Researcher: The target is Y39B6A.34, a mitochondrial COA8 family protein from Rhabditida, or possibly one domain of it. Its sequence is: MSSISSSSSNVRMDRRFDWVGPPDNLSKIRKIMLRRVDNESELERQYRLAREELNQWNSDFWAEHNQLFDRQKSDFVERKQQELGRLEHVSANELSEFYRDFLNDRHVAMMAYNKEWYRRNLQLIWPALKVNVVRFFRMARR

The starting nanobody, numbered sequentially along its chain, is: QVQLVETGGGLVQPGGSLRLSCTASGFTSRRLFDTWYRQAPGKQRELVAVIIDDGTTSNYTDSVRGRFTISRDNTKNMVYLQMNSLKPEDTAVYYCNVQNSDSWGQGTQVTVSS

Predicted complex (target, then binder):
């Protein structure tokens, strides 16, 4: 951690520290950029990039999900207003019909997403252990 | 500008098999998932199968699990639906979609009858 007096001029994109960006407008997930250790090995580089990619993949998936929700809600409201003729607002009961149908329709896709999310996270466990061993050995030789 | 073309439908007897194909073009962003839907006359379109990213993870609606297999050929940008042990209730127009596109193809008719 840099000192308080020097941090204002050194805060920008210092790759010696992890960085967490603002929430994405659609996904609400923050971007991450992980620090780069001195003399980063190929193993460490691949692990770092895989973690950054997993975070971005999560953000992209939720952005698509939330955009679909917004689009289908708007389409449902417009369709209901045409059916009802003169209503400016769709009632809470009619909206709950949409919410139920949306969740039911997306269940199969969300379960596939969950399976892939677990698969990707499990695939990082072994590399994470290897990276920890490499870093421990590096510290032990200092 | 996503353009979707479904092929491979036809008339089969119960217990038969069909393989549907989907060609998607005009897609320029990250391709997160592909889906197959179907719509029987008088019914709402329903999701049948989904495949994530480059094809390692998939899921199915309960009525087709174990009988249908979604797959993807990454070299040809093709998505397939292998349908085995077909039943009359599988009769529908089948549609593919890429990443929740608003664009739909014409679909391909699958009819299962004796």
């Amino acid at each position: 951690m840099s000192s308080i007096s020097s941090s204002s001029s050194n805060v920008r994109m210092d790759r010696r520290f992890d960085w967490v960006g603002p929430p994405d407008n659609l996904s609400k997930i923050r971007k991450i950029m992980l620090r780069r250790v001195d003399n980063e090995s190929e193993l460490e580089r691949q692990y770092r990039l895989a973690r950054e990619e997993l975070n971005q993949w999560n953000s992209d998936f939720w952005a698509e999900h939330n955009q679909l929700f917004d689009r289908q809600k708007s389409d449902f409201v417009e369709r209901k207003q045409q059916e009802l003729g003169r209503l400016e607002h769709v009632s809470a009961n009619e909206l709950s019909e949409f919410y139920r149908d949306f969740l039911n329709d997306r269940h199969v896709a969300m379960m596939a997403y969950n399976k892939e999310w677990y698969r990707r996270n499990l695939q990082l466990i072994w590399p994470a252990l290897k990276v920890n061993v490499v870093r421990f050995f590096r510290m032990a030789r200092r | 500008q996503v353009q979707l073309v479904e092929t491979g439908g036809g008339l089969v007897q119960p217990g038969g098999s069909l393989r549907l194909s989907c060609t998607a073009s005009g897609f320029t962003s990250r391709r997160l998932f592909d889906t197959w839907y179907r719509q029987a006359p008088g019914k709402q379109r329903e999701l049948v199968a989904v495949i994530i990213d480059d094809g390692t993870t998939s899921n199915y609606t309960d009525s087709v699990r174990g009988r249908f297999t979604i797959s993807r050929d990454n070299t040809k940008n093709m998505v397939y639906l292998q349908m085995n042990s077909l039943k009359p209730e599988d009769t529908a127009v089948y549609y593919c979609n890429v990443q929740n596109s608003d664009s739909w193809g014409q679909g391909t008719q699958v009819t299962v009858s004796s």

Where does it sit?

Modeller: On a helical surface spanning target Glu53 to Arg71 and Arg106 to Arg120. Hydrophobic residues such as Trp57, Phe61, Val108 and Ala112 lie among charged ones, including Asp60, Glu64, Lys115 and Glu116. All structures and binding effects here are computed, not measured. Every mutation is in the nanobody, and each round is compared with the template, the best design so far.

Researcher: What do p.Asp53Tyr in CDR2 and p.Asn100Gly in CDR3 do?

Modeller: They are predicted to weaken binding greatly. Asp53 forms a salt bridge with target Arg120 and a hydrogen bond with Trp57, whereas neutral tyrosine finds no steady partner. Glycine gives up Asn100's contacts with target Leu68, Arg71 and Arg106. Either loss could matter.

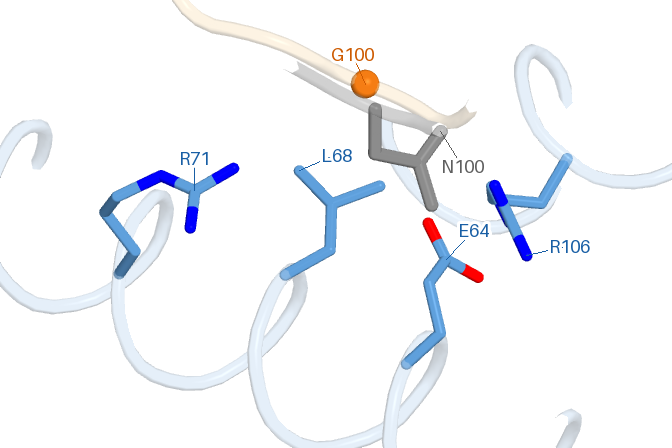
p.Asn100Gly near target Leu68, Arg71 and Arg106, with the old side chain gray, the new one orange and target residues blue. Throughout, dashed lines are the polar contacts of just the one model drawn; the text goes by what most predictions agree on, which may be fewer bonds.

Researcher: What about p.Phe33Tyr in CDR1, with p.Ile52Leu and p.Thr57Pro in CDR2?

Modeller: Predicted binding is far weaker, and the nanobody cannot be placed reliably. In the template, Phe33 rests on target Phe61 and Glu64, Ile52 on Ala112 and Glu116, and Thr57 hydrogen-bonds to Glu116. Proline cannot donate that bond and constrains the backbone, but the cause remains uncertain.

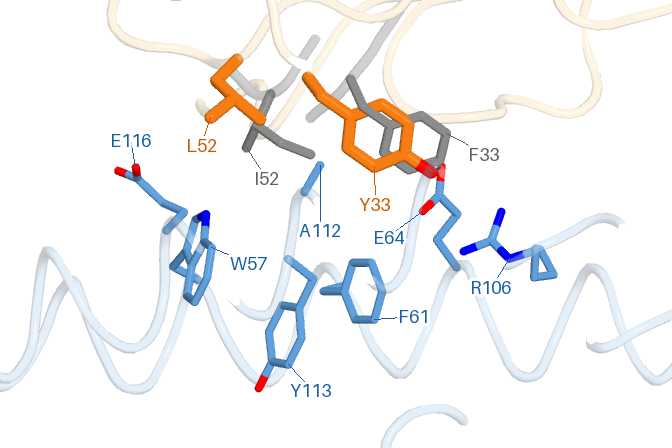
p.Phe33Tyr and p.Ile52Leu beside target Phe61, Glu64, Ala112 and Glu116.

Researcher: And p.Phe33Ile with p.Ile52Phe?

Modeller: Predicted affinity falls sharply, again without a dependable pose. This removes the aromatic ring next to target Phe61 and adds one by Ala112 and Glu116. The two spots may need different shapes, although both swaps stay hydrophobic.

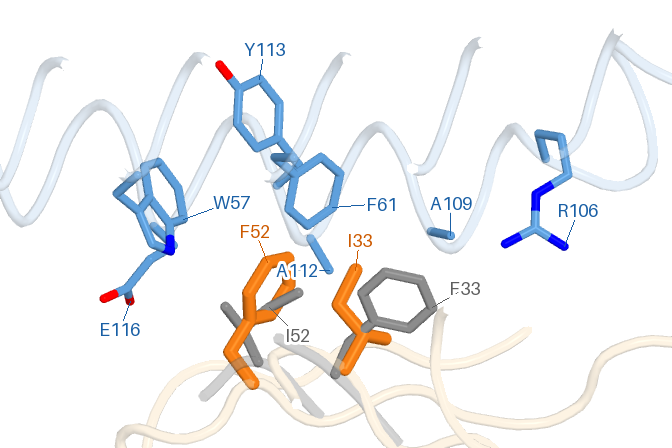
p.Ile52Phe and p.Phe33Ile, overlaid on the template's pose, near target Phe61, Ala112 and Glu116.

Researcher: How do p.Phe33Tyr, p.Asp54Ser in CDR2 and p.Gln99Asn in CDR3 fare?

Modeller: They are predicted to strengthen binding. Tyr33 keeps the ring's packing and adds hydrogen bonds to target Glu64 and Arg106. Asp54 has no stable contact, but Ser54 hydrogen-bonds to target Glu116, a neighbour likely to repel an acid. The shorter Asn99 loses glutamine's bond to target Glu64, and framework Tyr37 loses its bond to Arg106. The credit cannot be divided, and all three mutations enter the template.

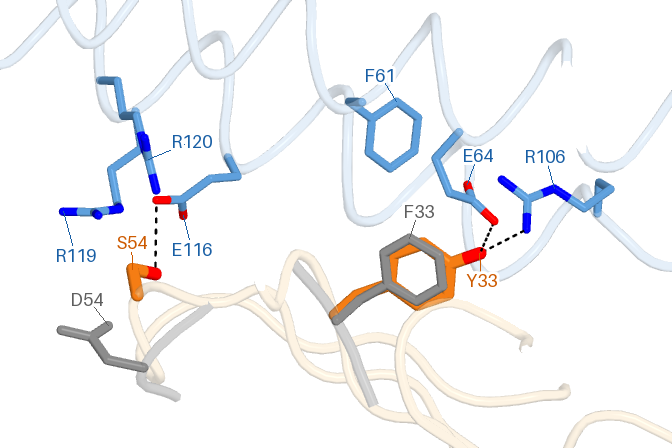
p.Phe33Tyr and p.Asp54Ser with target Phe61, Glu64, Arg106 and Glu116.

Researcher: What follows from p.Arg30Ser in CDR1, with p.Ile52Pro and p.Ser58Asn in CDR2?

Modeller: This variant is predicted to bind much more weakly, and its position is uncertain. Arg30 pairs with target Glu53 and Asp60 and lies against Trp57, and serine has neither its charge nor its reach. Proline may also distort CDR2. Ser58 only grazes the target, so it has little contact to lose.

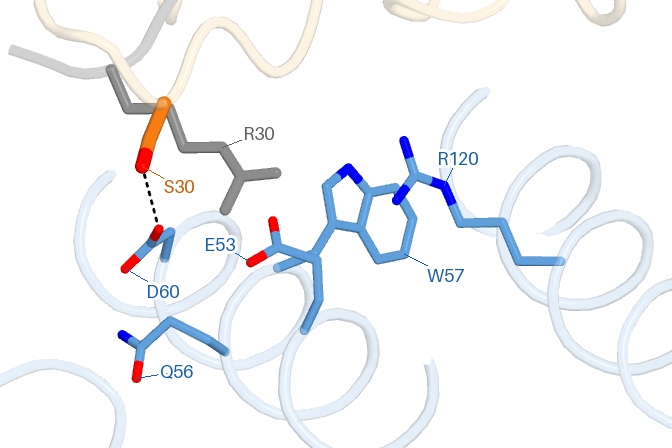
p.Arg30Ser facing target Glu53, Trp57 and Asp60.

Researcher: Suppose p.Ile52Pro comes with p.Asp53Phe and p.Asn99Asp?

Modeller: Predicted binding is again far weaker, with no trustworthy placement. Beyond the proline, phenylalanine removes the charge that pairs with target Arg120, and Asp99 would put an acid near target Glu64. Each is a plausible liability.

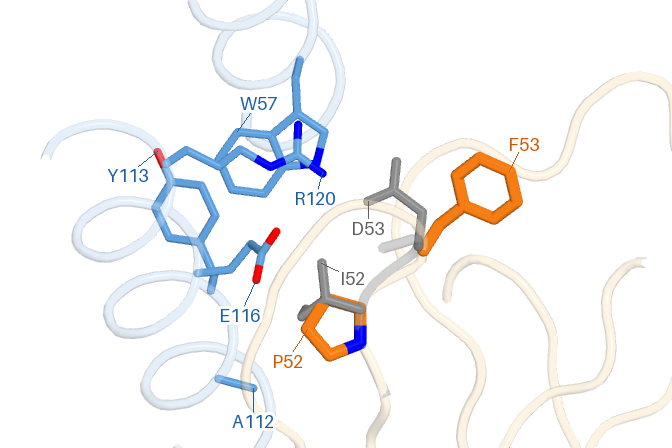
p.Ile52Pro and p.Asp53Phe, superimposed on the template's pose, by target Trp57, Ala112, Glu116 and Arg120.

Researcher: What happens with p.Thr57Asn and p.Asn99Phe?

Modeller: Predicted affinity falls steeply. Asn57 keeps the hydrogen bond to target Glu116 but loses threonine's packing on Ala112, and nanobody Thr56 leaves target Arg119. Phe99 lies against target Glu64, which asparagine only brushes, though a nonpolar ring is probably a poor partner for a carboxylate.

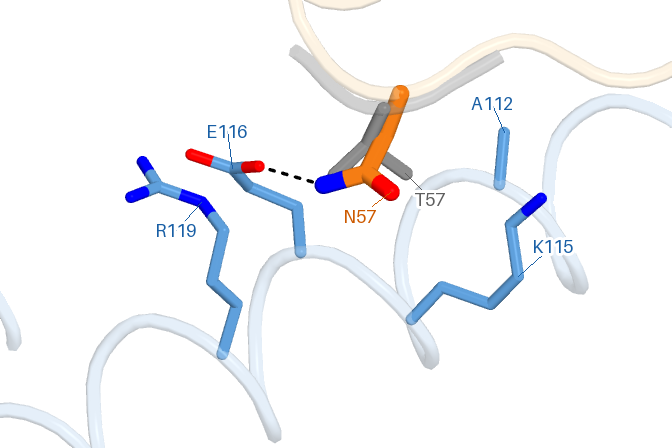
p.Thr57Asn among target Ala112, Lys115, Glu116 and Arg119.

Researcher: And p.Arg30Phe, p.Val50Met in CDR2 and p.Asp102Ser in CDR3?

Modeller: The set is predicted to weaken binding severely. Neither Phe30 nor Ser102 holds a steady contact, so Arg30's salt bridges to target Glu53 and Asp60 vanish, as does Asp102's to Arg71. Met50 touches target Ala109 and Ala112, where valine covers Val108 and Ala109. The lost charge pairs are the likeliest explanation.

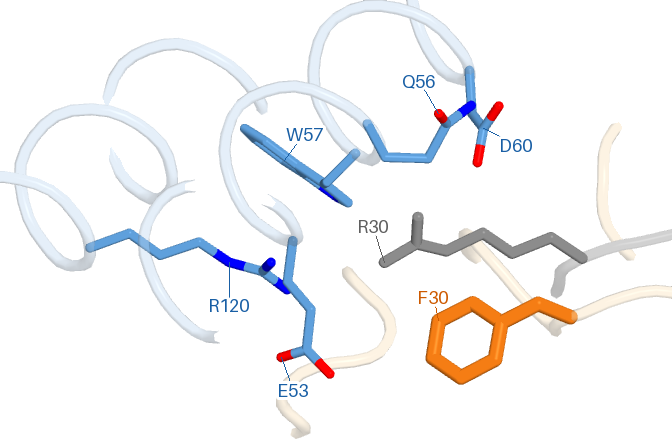
p.Arg30Phe near target Glu53, Trp57, Asp60 and Arg120.

Researcher: Where do p.Val50Ile, p.Ser54Gln and p.Asn100Val lead?

Modeller: Predicted binding is about the same, so the template stays. Val100 keeps asparagine's contact with target Leu68 and its backbone bond to Arg71, which needs no particular side chain. Ile50 loses target Val108, Gln54 loses Glu116, and Tyr33's hydrogen bonds disappear. New bonds from nanobody Thr56 to target Glu116 and from Asn99 to target Glu64 may compensate.

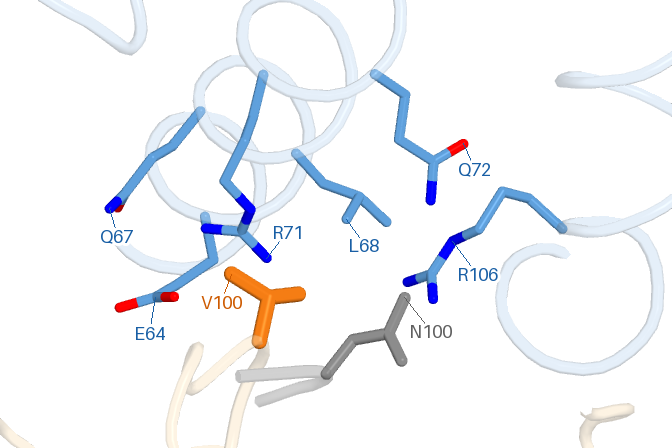
p.Asn100Val beside target Glu64, Leu68 and Arg71.

Researcher: What about p.Tyr33Asp, with p.Val50Ala and p.Thr56Ser in CDR2?

Modeller: Predicted binding is much weaker, and no convincing pose emerges. Aspartate replaces the ring on target Phe61 with a negative charge near Glu64. The other mutations trim side chains that rest on target Val108, Ala109 and Arg119. Lost packing and repulsion could both contribute.

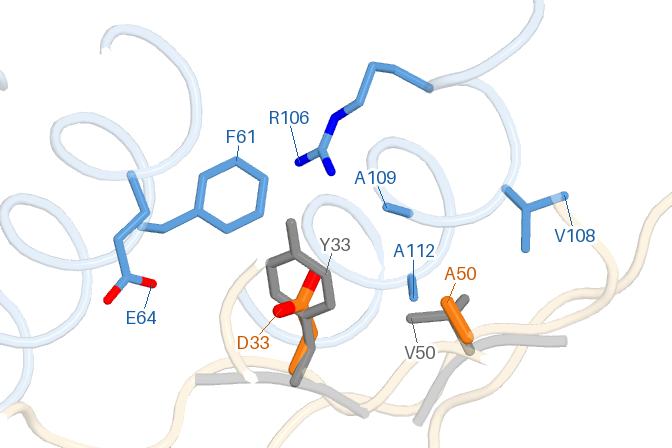
p.Tyr33Asp and p.Val50Ala with target Phe61, Glu64, Val108 and Ala109.

Researcher: How about p.Ile52Met with p.Asn100Ser?

Modeller: This pair is predicted to bind more tightly. Met52 retains isoleucine's contacts with target Ala112 and Glu116 and also reaches Phe61 and Tyr113, probably because its flexible, unbranched chain can extend toward those rings. Ser100 trades contacts with target Leu68 and Arg71 for a hydrogen bond to Arg106. Neither mutation is tested alone, and both join the template.

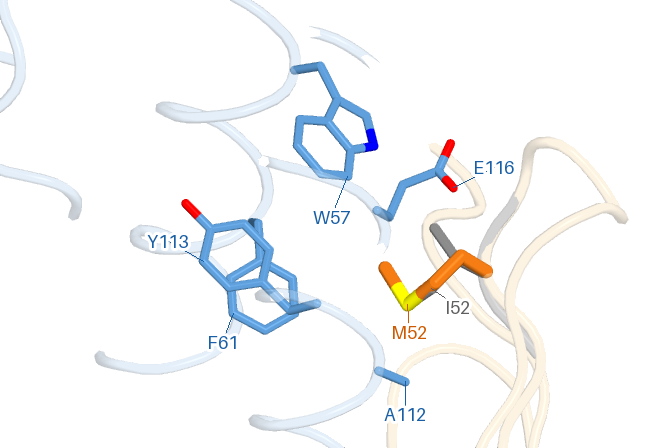
p.Ile52Met among target Phe61, Ala112, Tyr113 and Glu116.

Researcher: What do p.Tyr33Ile, p.Thr57Asp and p.Asn99His do?

Modeller: Predicted affinity falls a long way, and the pose is unreliable. Isoleucine lacks the ring that meets target Phe61 and the hydroxyl that bonds to Arg106. Asp57 would bring an acid to target Glu116, where threonine offers a hydrogen bond, and His99 adds bulk by target Glu64. No single cause stands out.

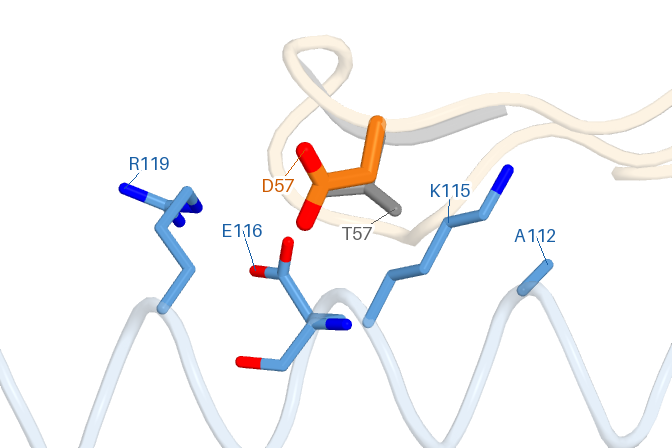
p.Thr57Asp, laid onto the template's pose, near target Ala112, Lys115 and Glu116.

Researcher: And p.Leu32Ile in CDR1 with p.Ser54Glu?

Modeller: They are predicted to weaken binding. Glu54 forms salt bridges with target Arg119 and Arg120, but it gives up serine's hydrogen bonds to Glu116 and Arg119 and puts a like charge beside Glu116. Ile32 keeps target Asp60 and exchanges Glu64 for Phe61, which nanobody Met52 no longer touches. The new salt bridges apparently fail to cover those costs.

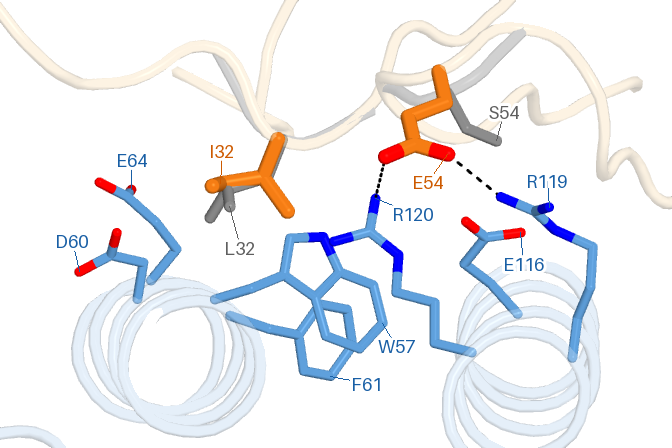
p.Ser54Glu and p.Leu32Ile with target Asp60, Phe61, Glu116, Arg119 and Arg120.

Researcher: What comes of p.Arg30Gly, p.Leu32Asp and, in CDR2, p.Asn59Asp?

Modeller: The variant is predicted to bind far more weakly. Gly30 loses all of arginine's contacts, and Asp32 replaces leucine's packing with a like charge near target Asp60, so CDR1 probably suits this acidic patch poorly. Asp59 gains a salt bridge to target Lys115 but drops asparagine's hydrogen bond to the Val108 backbone.

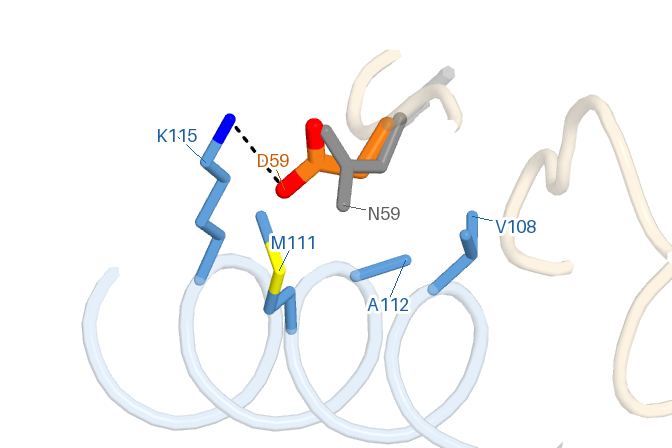
p.Asn59Asp beside target Val108, Met111, Ala112 and Lys115.

Researcher: How do p.Val50Phe and p.Asn99Tyr compare?

Modeller: Predicted binding is much weaker. Phe50 shifts from target Val108 toward Ala112, while Tyr99 rests on Glu64 just as asparagine does. Elsewhere, nanobody Tyr33 loses its bond to target Arg106, and Met52 exchanges target Tyr113 for Trp57. The larger rings may unsettle the neighbouring contacts.

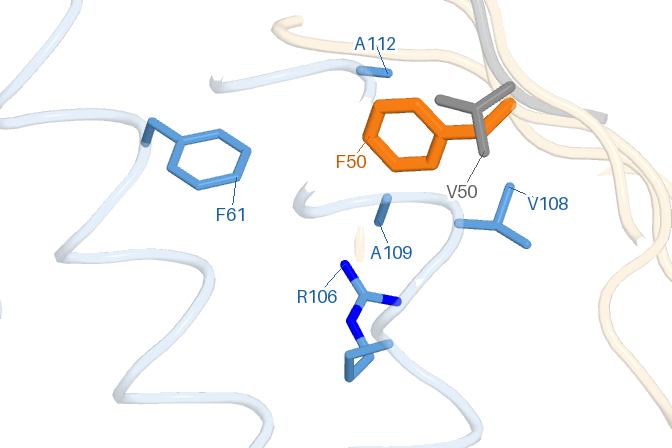
p.Val50Phe near target Val108, Ala109 and Ala112.

Researcher: What about p.Arg30Val, p.Ser54Trp and p.Asn59Asp?

Modeller: Predicted affinity falls drastically, with no credible placement. Valine cannot pair with target Glu53 and Asp60, tryptophan may crowd serine's spot between Glu116 and Arg119, and aspartate lacks the amide that bonds to the Val108 backbone. Their separate effects are unknown.

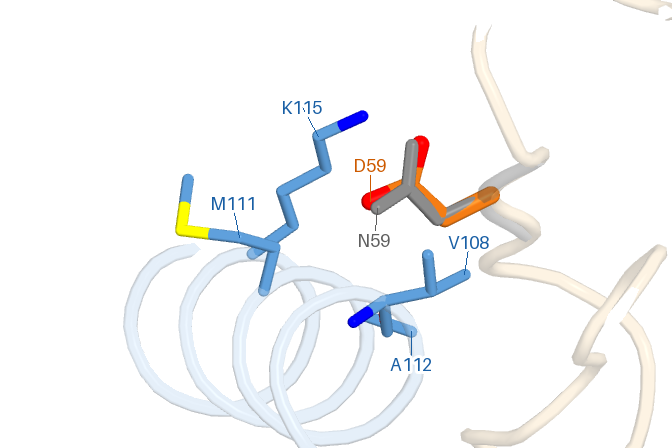
p.Asn59Asp, overlaid on the template's pose, with target Val108, Ala112 and Lys115.

Researcher: And p.Met52Trp with p.Ser100His?

Modeller: These are predicted to weaken binding greatly, leaving the pose in doubt. Rigid tryptophan may not fit where methionine lies among target Phe61, Ala112 and Tyr113. Histidine also replaces the small hydroxyl side chain that bonds to target Arg106.

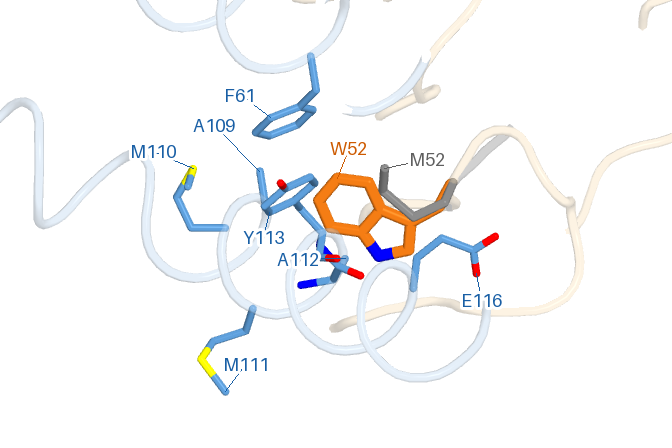
p.Met52Trp, superimposed on the template's pose, among target Phe61, Ala112, Tyr113 and Glu116.

Researcher: What do p.Leu32Phe, p.Tyr33Phe and p.Asn99Leu do?

Modeller: Predicted binding is weaker. Phe32 gains target Trp57 and Phe61 but leaves Glu64, Phe33 lacks the hydroxyl for Arg106, and Leu99 scarcely meets Glu64. Nanobody Met52 loses target Phe61, and Asp102 loses its salt bridge to Arg71. The added aromatic packing seems not to repay these losses.

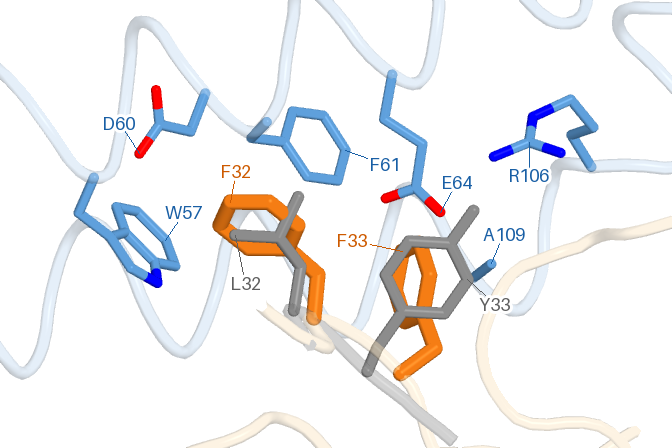
p.Leu32Phe and p.Tyr33Phe with target Trp57, Asp60, Phe61 and Arg106.

Researcher: Which design is best overall?

Modeller: The template carrying p.Phe33Tyr, p.Ile52Met, p.Asp54Ser, p.Gln99Asn and p.Asn100Ser. It is predicted to bind far more tightly than the start, with a confidently modelled interface. Its sequence is: QVQLVETGGGLVQPGGSLRLSCTASGFTSRRLYDTWYRQAPGKQRELVAVIMDSGTTSNYTDSVRGRFTISRDNTKNMVYLQMNSLKPEDTAVYYCNVNSSDSWGQGTQVTVSS

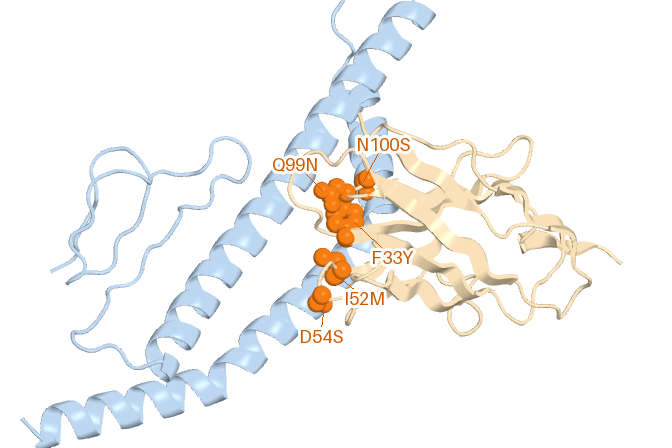
The whole final complex, with the target pale blue, the nanobody pale orange and side chains that differ from the start as orange spheres.

Researcher: So what does this target want from a binder?

Modeller: The predictions favor close packing surrounded by matched charges, though mutations always come in groups, so advice on any one position is inference. For packing, they favor tyrosine at nanobody position 33, against target Phe61 and bonded to Arg106, and flexible methionine at 52, reaching Phe61 and Tyr113. Leu32 and compact Val50 support these.

For charge, they favor keeping Arg30 opposite target Glu53 and Asp60, Asp53 opposite target Arg120, and Asp102 opposite target Arg71. Small, neutral hydrogen-bonding side chains suit the rest: Ser54 and Thr57 at target Glu116, Asn59 at the target's Val108 backbone, Asn99 beside target Glu64, and Ser100 at target Arg106.

They disfavor proline at nanobody positions 52 and 57, aromatic rings at 50, 52 and 99, and losing the ring at 33. They also disfavor adding acids beside target Asp60, Glu64 or Glu116, even where a new salt bridge comes with the change.